Scientist: The target is a bacterial CoA-binding domain-containing protein, with this sequence: MLDDAAIADVLRRARRIAVVGASSRPFRPSHGVMATLLRHGYEVVPVSPRETEVLGRRCYPDLAAAVAAEGPMDIVDVFRNAEACPAHAREAVAVGAGCLWLQLGIVSWEAARIASEAGMPVVMDRCTSIELGRLRPGRWGG

The starting minibinder is: SEAEEKRAIAMIQEAYDDGVNEEQIRELARVFKEKGLDGLNKKIDEIEERIKGQGRNEELSYEDIEEIVKEVLAQ

Backbone model:
Amino acid sequence: MLDDAAIADVLRRARRIAVVGASSRPFRPSHGVMATLLRHGYEVVPVSPRETEVLGRRCYPDLAAAVAAEGPMDIVDVFRNAEACPAHAREAVAVGAGCLWLQLGIVSWEAARIASEAGMPVVMDRCTSIELGRLRPGRWGG
Amino acid sequence: SEAEEKRAIAMIQEAYDDGVNEEQIRELARVFKEKGLDGLNKKIDEIEERIKGQGRNEELSYEDIEEIVKEVLAQ
Repeated sequence: MLDDAAIADVLRRARRIAVVGASSRPFRPSHGVMATLLRHGYEVVPVSPRETEVLGRRCYPDLAAAVAAEGPMDIVDVFRNAEACPAHAREAVAVGAGCLWLQLGIVSWEAARIASEAGMPVVMDRCTSIELGRLRPGRWGG
Repeated sequence: SEAEEKRAIAMIQEAYDDGVNEEQIRELARVFKEKGLDGLNKKIDEIEERIKGQGRNEELSYEDIEEIVKEVLAQ
């Protein structure tokens, strides 16, 4: 698992973030976090089997489709039930993502193992939006 | 098609995460069979409005859900 310095480095260096479990519904945590990531200048690519567009961005049915259309993902930011996380970890590994990020309240040691065994950095049980404000990794902190 | 079936299963698994129970999974699978992905998406919205504030007291794996959907599609 990454420490604070490594988390800050991942956020500072990232350009493109896939939001898995994206939603157009404002009450969903992924909606507000996606909006925050967009405000910080990230290229955010929403991924959901149910959506065609989220916050003005084309939404893809799965991660493979998103990568095929938009290019590599620096962070795969997962807002899914822990049971879904191993499958998303395998998808992230298959497309060569830079980091697997399981959002606040989401813990899957199996997903963490899958990513770690492939050499992929992992963050678990943290909110990307909260960590940007807490760590101030230099993308907006001048 | 097989691509549509995989997408439908993913949609139903997500609905289960949001509180849909087994009876509703079977209803969703039937709607997908009859009306395709667009019908499925609309029905999920309707069911989720009905179950707001209601819990379920059952435990299904994603593999169980896939098997249920395939069972309904085969009928």

Every structure and binding outcome here is computed, with no experimental measurement behind it.

What happens with E48R and L60F in the binder?

Colleague: The modelled interface deteriorates sharply, leaving no reliable pose. E48, on helix 3, forms salt bridges with the target's R25 and R50, while L60, in a loop, only grazes the target's E83. An arginine facing arginines is plausibly repelled, but either swap could be responsible.

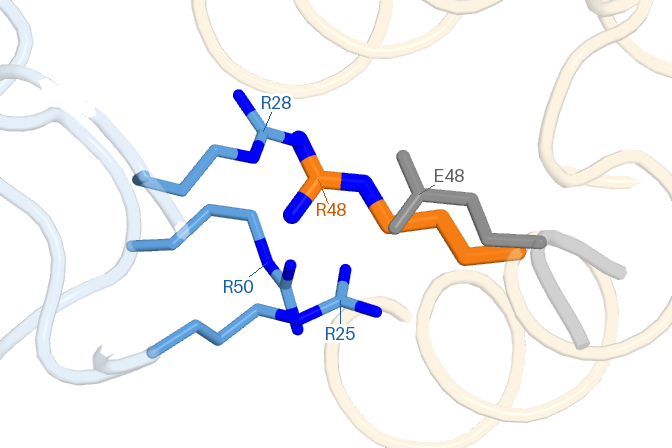
Binder swap E48R, with the old side chain in gray, the new one in orange, and the target's R25, R28 and R50 in blue. These views use one predicted model apiece and draw its polar contacts as dashes; only those that persist from model to model count as bonds in the text.

Scientist: What about A10F with Y62L?

Colleague: Computed binding goes far down, and the mutant cannot be placed with confidence. A10, on helix 1, rests against the target's P49. Y62, on helix 4, hydrogen-bonds to the target's R80 and, through its backbone, to E83, while leaning on E83 and A84. Leucine lacks tyrosine's ring and hydroxyl, and phenylalanine may crowd the proline.

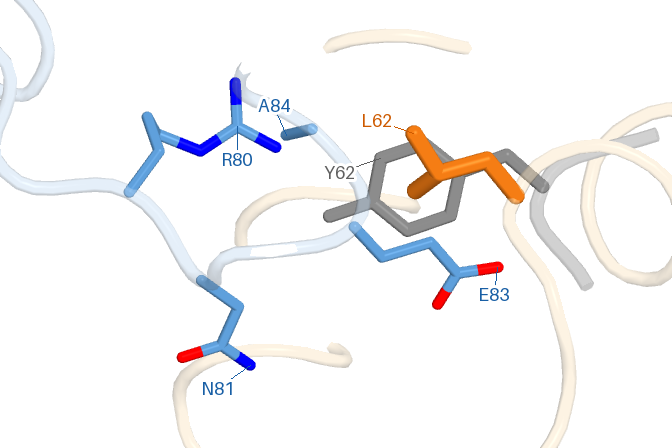
Y62L beside the target's R80, N81, E83 and A84.

Scientist: And M11Y together with L60M?

Colleague: That is a much poorer predicted binder, again without a dependable pose. M11, on helix 1, lies against the target's P49 and R50, where a rigid ring may fit less easily than flexible methionine. L60 hardly meets the target, though its swap could still contribute.

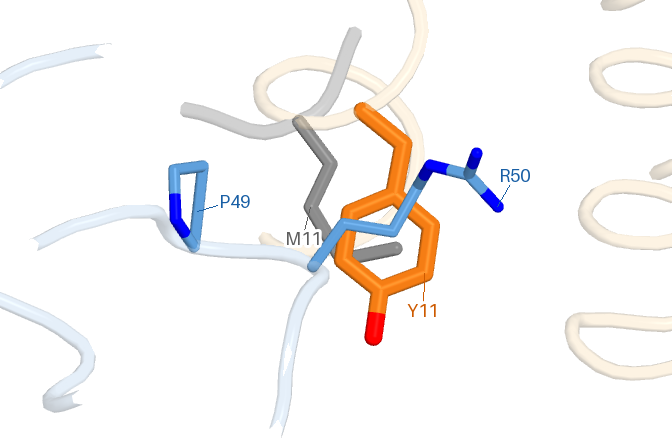
M11Y with the target's P49 and R50.

Scientist: How does K35E do?

Colleague: The predicted effect is about neutral, so the baseline, our best design so far, stays. Position 35 is on helix 2, and neither side chain makes lasting contact with the target, which probably explains why reversing the charge matters so little.

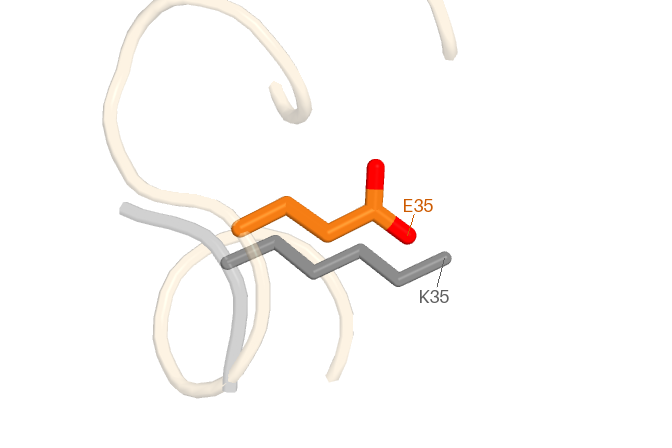
K35E, with no target residue near enough to draw.

Scientist: What does G39A do?

Colleague: The modelled interface improves, and this becomes the baseline. Neither residue at this helix 3 position engages the target, but the binder's nearby N41 now nestles against the target's R50. Alanine favors a helix more than glycine does, so it may steady this stretch.

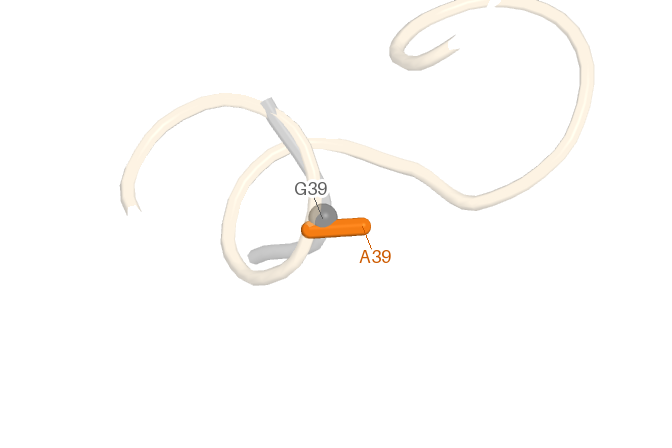
G39A, with no target residue in drawing range.

Scientist: Suppose we take E14K and I44F.

Colleague: The predicted effect is strongly negative, and no trustworthy pose emerges. E14, on helix 1, touches the target's P49 and R80 and forms a salt bridge with R80. Lysine would replace that attraction with repulsion. I44, on helix 3, sits against the target's R50, so a bulkier ring there could also interfere.

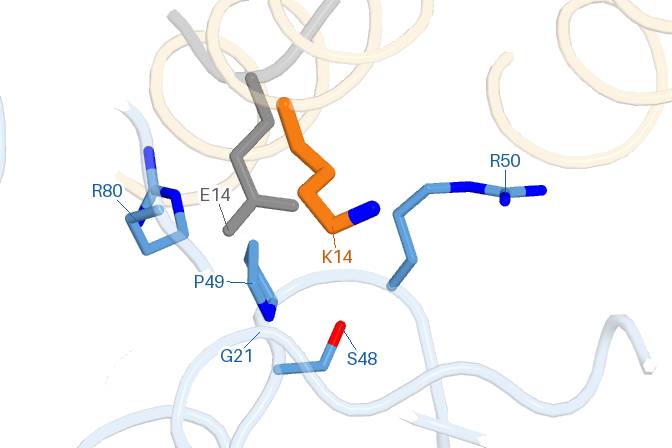
E14K near the target's P49, R50 and R80.

Scientist: And D17L alone?

Colleague: Computed binding drops steeply, with the pose left uncertain. D17, on helix 1, makes a salt bridge to the target's R80 and touches N81. Leucine branches similarly but has no charge, which suggests the carboxylate is what this spot needs.

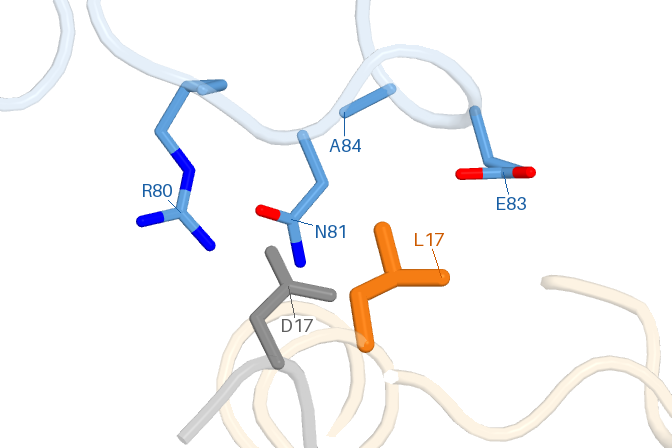
D17L by the target's R80, N81, E83 and A84.

Scientist: How about E2S with A10L?

Colleague: This is a better predicted binder, and both swaps enter the baseline. Position 2, on helix 1, stays clear of the target, and L10 rests on the target's P49 as alanine did. The binder's D45 gains a backbone hydrogen bond to the target's R25, and its E48 and E49 gain salt bridges to R28 and R25 respectively, though its R7 leaves the target's P61. Those gains may explain the result, but neither swap can be credited alone.

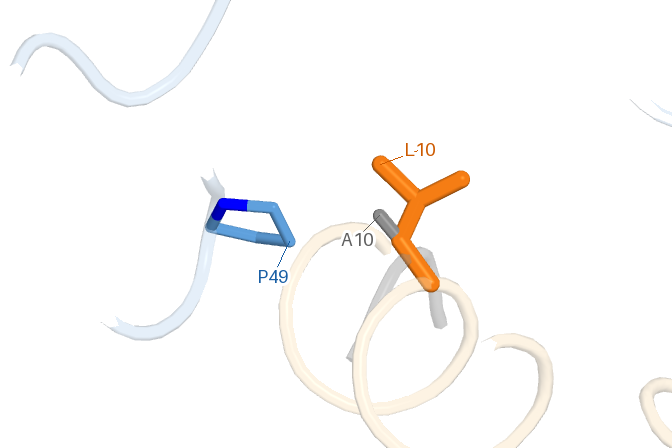
A10L next to the target's P49.

Scientist: What comes of E14V and D18N?

Colleague: The modelled interface deteriorates greatly, and there is no convincing pose. The swaps remove the helix 1 charges that pair with the target's R80 and R28, respectively. Asparagine keeps aspartate's shape, but neither it nor valine can form a salt bridge.

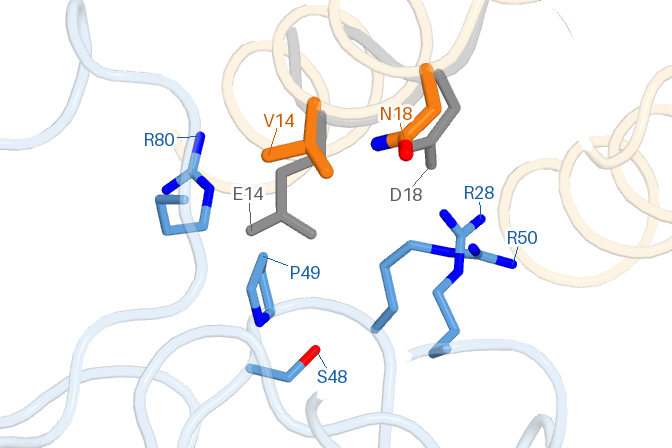
E14V and D18N laid onto the earlier design's pose, with the target's R28, P49, R50 and R80.

Scientist: And I44W?

Colleague: Computed binding goes down. Tryptophan still lies against the target's R50, and the binder's E48 gains contact with the target's R25 and F27. However, the binder's N41 loses its backbone hydrogen bond to R50, so the large ring may disturb how that arginine is held.

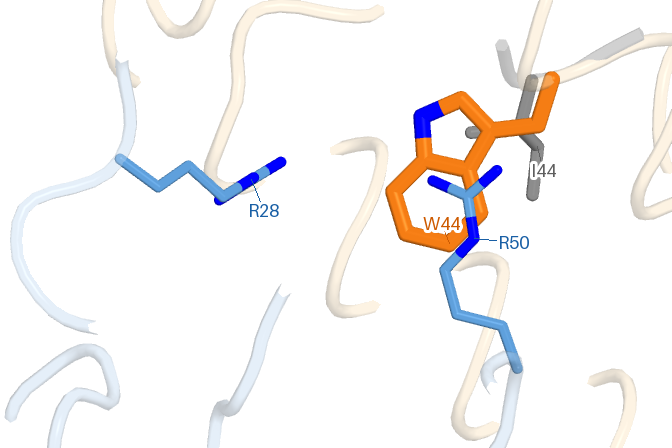
I44W beside the target's R28 and R50.

Scientist: What does Q13K give?

Colleague: A much poorer predicted binder. Glutamine at this helix 1 position has no stable target contact, whereas lysine just brushes the target's R80. The binder's R7 regains the target's P61, but its D45 and E49 lose their bonds to the target's R25, and its loop residue R56 loses a hydrogen bond to the target's N81. So light a touch does not readily explain such scattered losses.

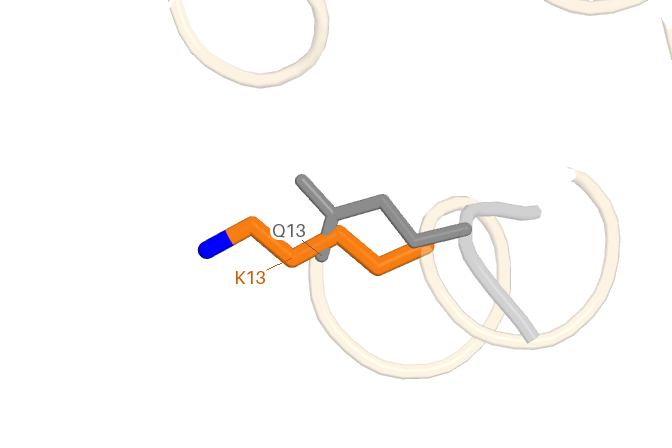
Q13K, with no target residue close enough to show.

Scientist: And Q13K combined with I65V?

Colleague: Computed binding is essentially unchanged, and the baseline stands. Neither position 13 nor position 65, on helix 4, holds a contact with the target before or after. Lysine's effect seems to depend on its context, though the contacts don't show how valine offsets it.

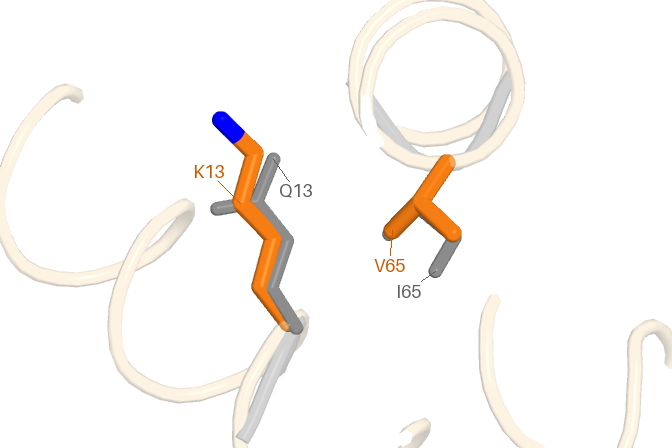
Q13K and I65V, with no target residue nearby to draw.

Scientist: How does D18H fare?

Colleague: The predicted effect is negative. Histidine hydrogen-bonds to the target's R28 and leans against it, but the salt bridge is gone, and a mostly neutral ring is probably a weaker partner for arginine. The binder's E14, D45 and R56 also lose contacts with the target's P49, R25 and N81, respectively.

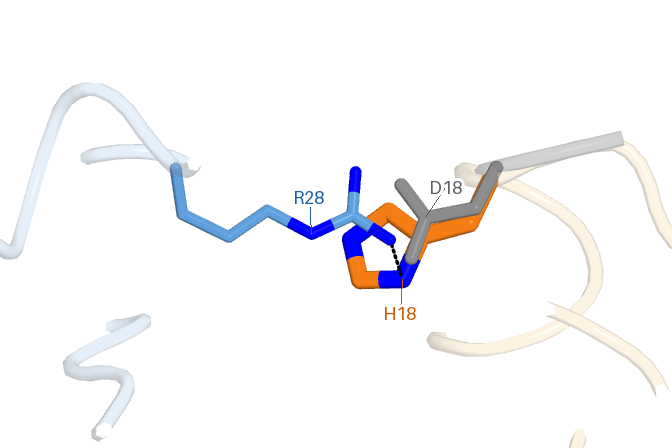
D18H with the target's R28.

Scientist: What about N41D?

Colleague: Computed binding falls a long way. N41, on helix 3, lies against the target's R50 and hydrogen-bonds to both its side chain and its backbone. Aspartate keeps the bond made by the binder's own backbone and gains a salt bridge, but loses the snug contact and the bond to R50's backbone. That bond likely needs asparagine's amide as a donor. Links to the target's R25 and N81 disappear too.

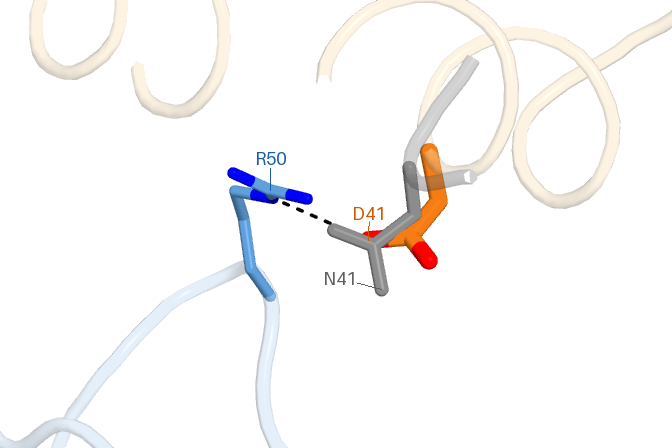
N41D beside the target's R50.

Scientist: And the pair E14D and Y62H?

Colleague: The modelled interface deteriorates severely. The shorter D14 keeps the salt bridge to the target's R80 but no longer reaches P49. H62 retains none of tyrosine's hold on the target's R80, E83 and A84. The binder's R7 also stops resting on the target's P49, and bonds to R25 are lost. Both swaps give something up, so the blame can't be divided.

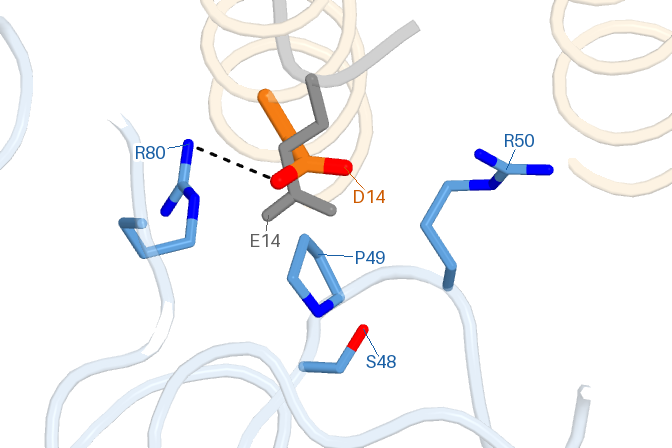
E14D with the target's S48, P49, R50 and R80.

Scientist: What happens with L10V and D18E?

Colleague: The predicted effect is heavily negative. V10 scarcely reaches the target's P49, while E18 preserves the salt bridge to the target's R28. The binder's R56 loses its hydrogen bond to the target's N81 and its salt bridge to E83. Valine's poor fit in a helix or glutamate's extra length might shift the binder, but neither swap is isolated.

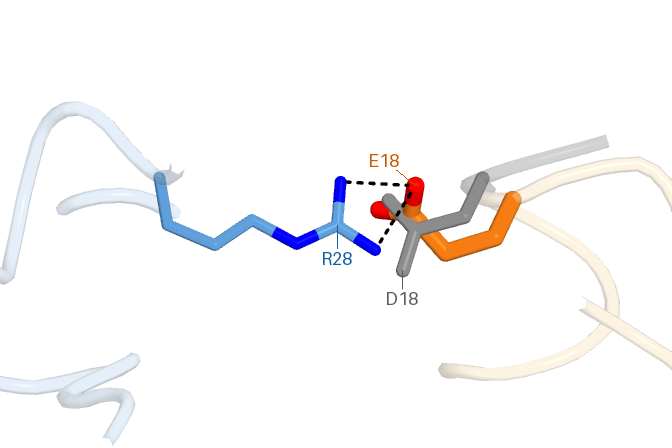
D18E next to the target's R28.

Scientist: How about L10A with Q13K?

Colleague: Computed binding goes up, and the baseline takes both swaps. The restored A10 still rests on the target's P49, and K13 makes no persistent contact. The binder's R7 recovers the target's P61, while its D45 gives up the backbone bond to the target's R25. Since Q13K alone is strongly unfavorable with L10 present, the neighboring positions may influence each other, but the contacts leave the gain largely unexplained.

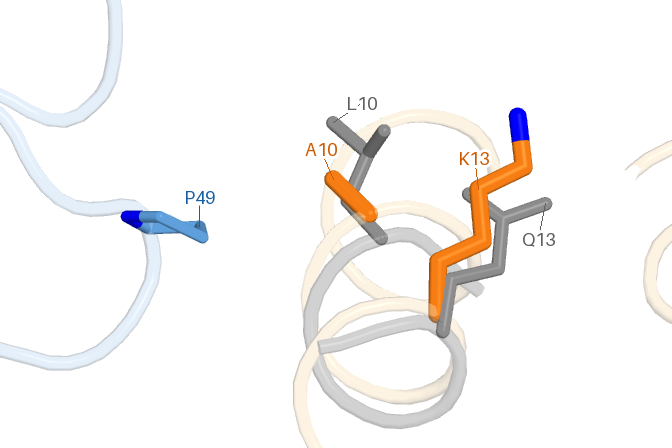
L10A and Q13K, with the target's P49.

Scientist: And N41L with E63K?

Colleague: That mutant is a far poorer predicted binder. L41 still touches the target's R50, but all of this position's hydrogen bonds vanish, which fits a need for the amide. Position 63, on helix 4, goes from no regular contact to skimming the target's E83, and may share the blame. The binder's I44 also comes off the target's R50, and its R56 releases the target's N81 and E83.

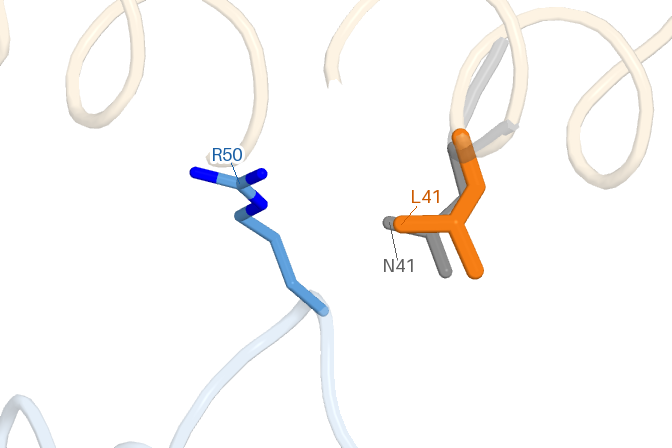
N41L beside the target's R50.

Scientist: Which design comes out best overall?

Colleague: The one carrying E2S, Q13K and G39A, with alanine back at position 10. It is a far better predicted binder than the start, with a confidently modelled interface, although none of those changed residues steadily contacts the target.

Its sequence is: SSAEEKRAIAMIKEAYDDGVNEEQIRELARVFKEKGLDALNKKIDEIEERIKGQGRNEELSYEDIEEIVKEVLAQ

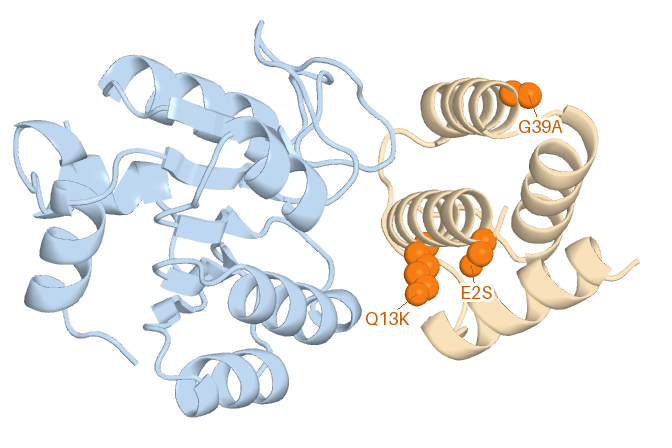
The whole final complex, with the target in pale blue, the binder in pale orange, and side chains that differ from the start as orange spheres.

Scientist: So what does this target want from a binder?

Colleague: The predictions favor acidic side chains facing its loop arginines: the binder's E14 and D17 for R80, D18 for R28, D45 for R25 and R50, and E48 for R50. The target's R50 also prefers an amide at binder position 41, with isoleucine rather than tryptophan at 44.

Around the target's P49, the favored binder residues are R7, which hydrogen-bonds to the proline's backbone, and the nonpolar A10 and M11, with leucine also accommodated at 10. At the other end, the binder's Y62 offers a ring and hydrogen bonds to the target's R80, E83 and A84 patch, while R56 engages N81 and E83.

The predictions argue against neutralizing or reversing the interface acids, putting bulky rings at binder positions 10, 11 or 44, and replacing N41 or Y62, though much of that evidence comes from paired swaps. They favor keeping those contacts and making modest changes around them, such as alanine for a helical glycine.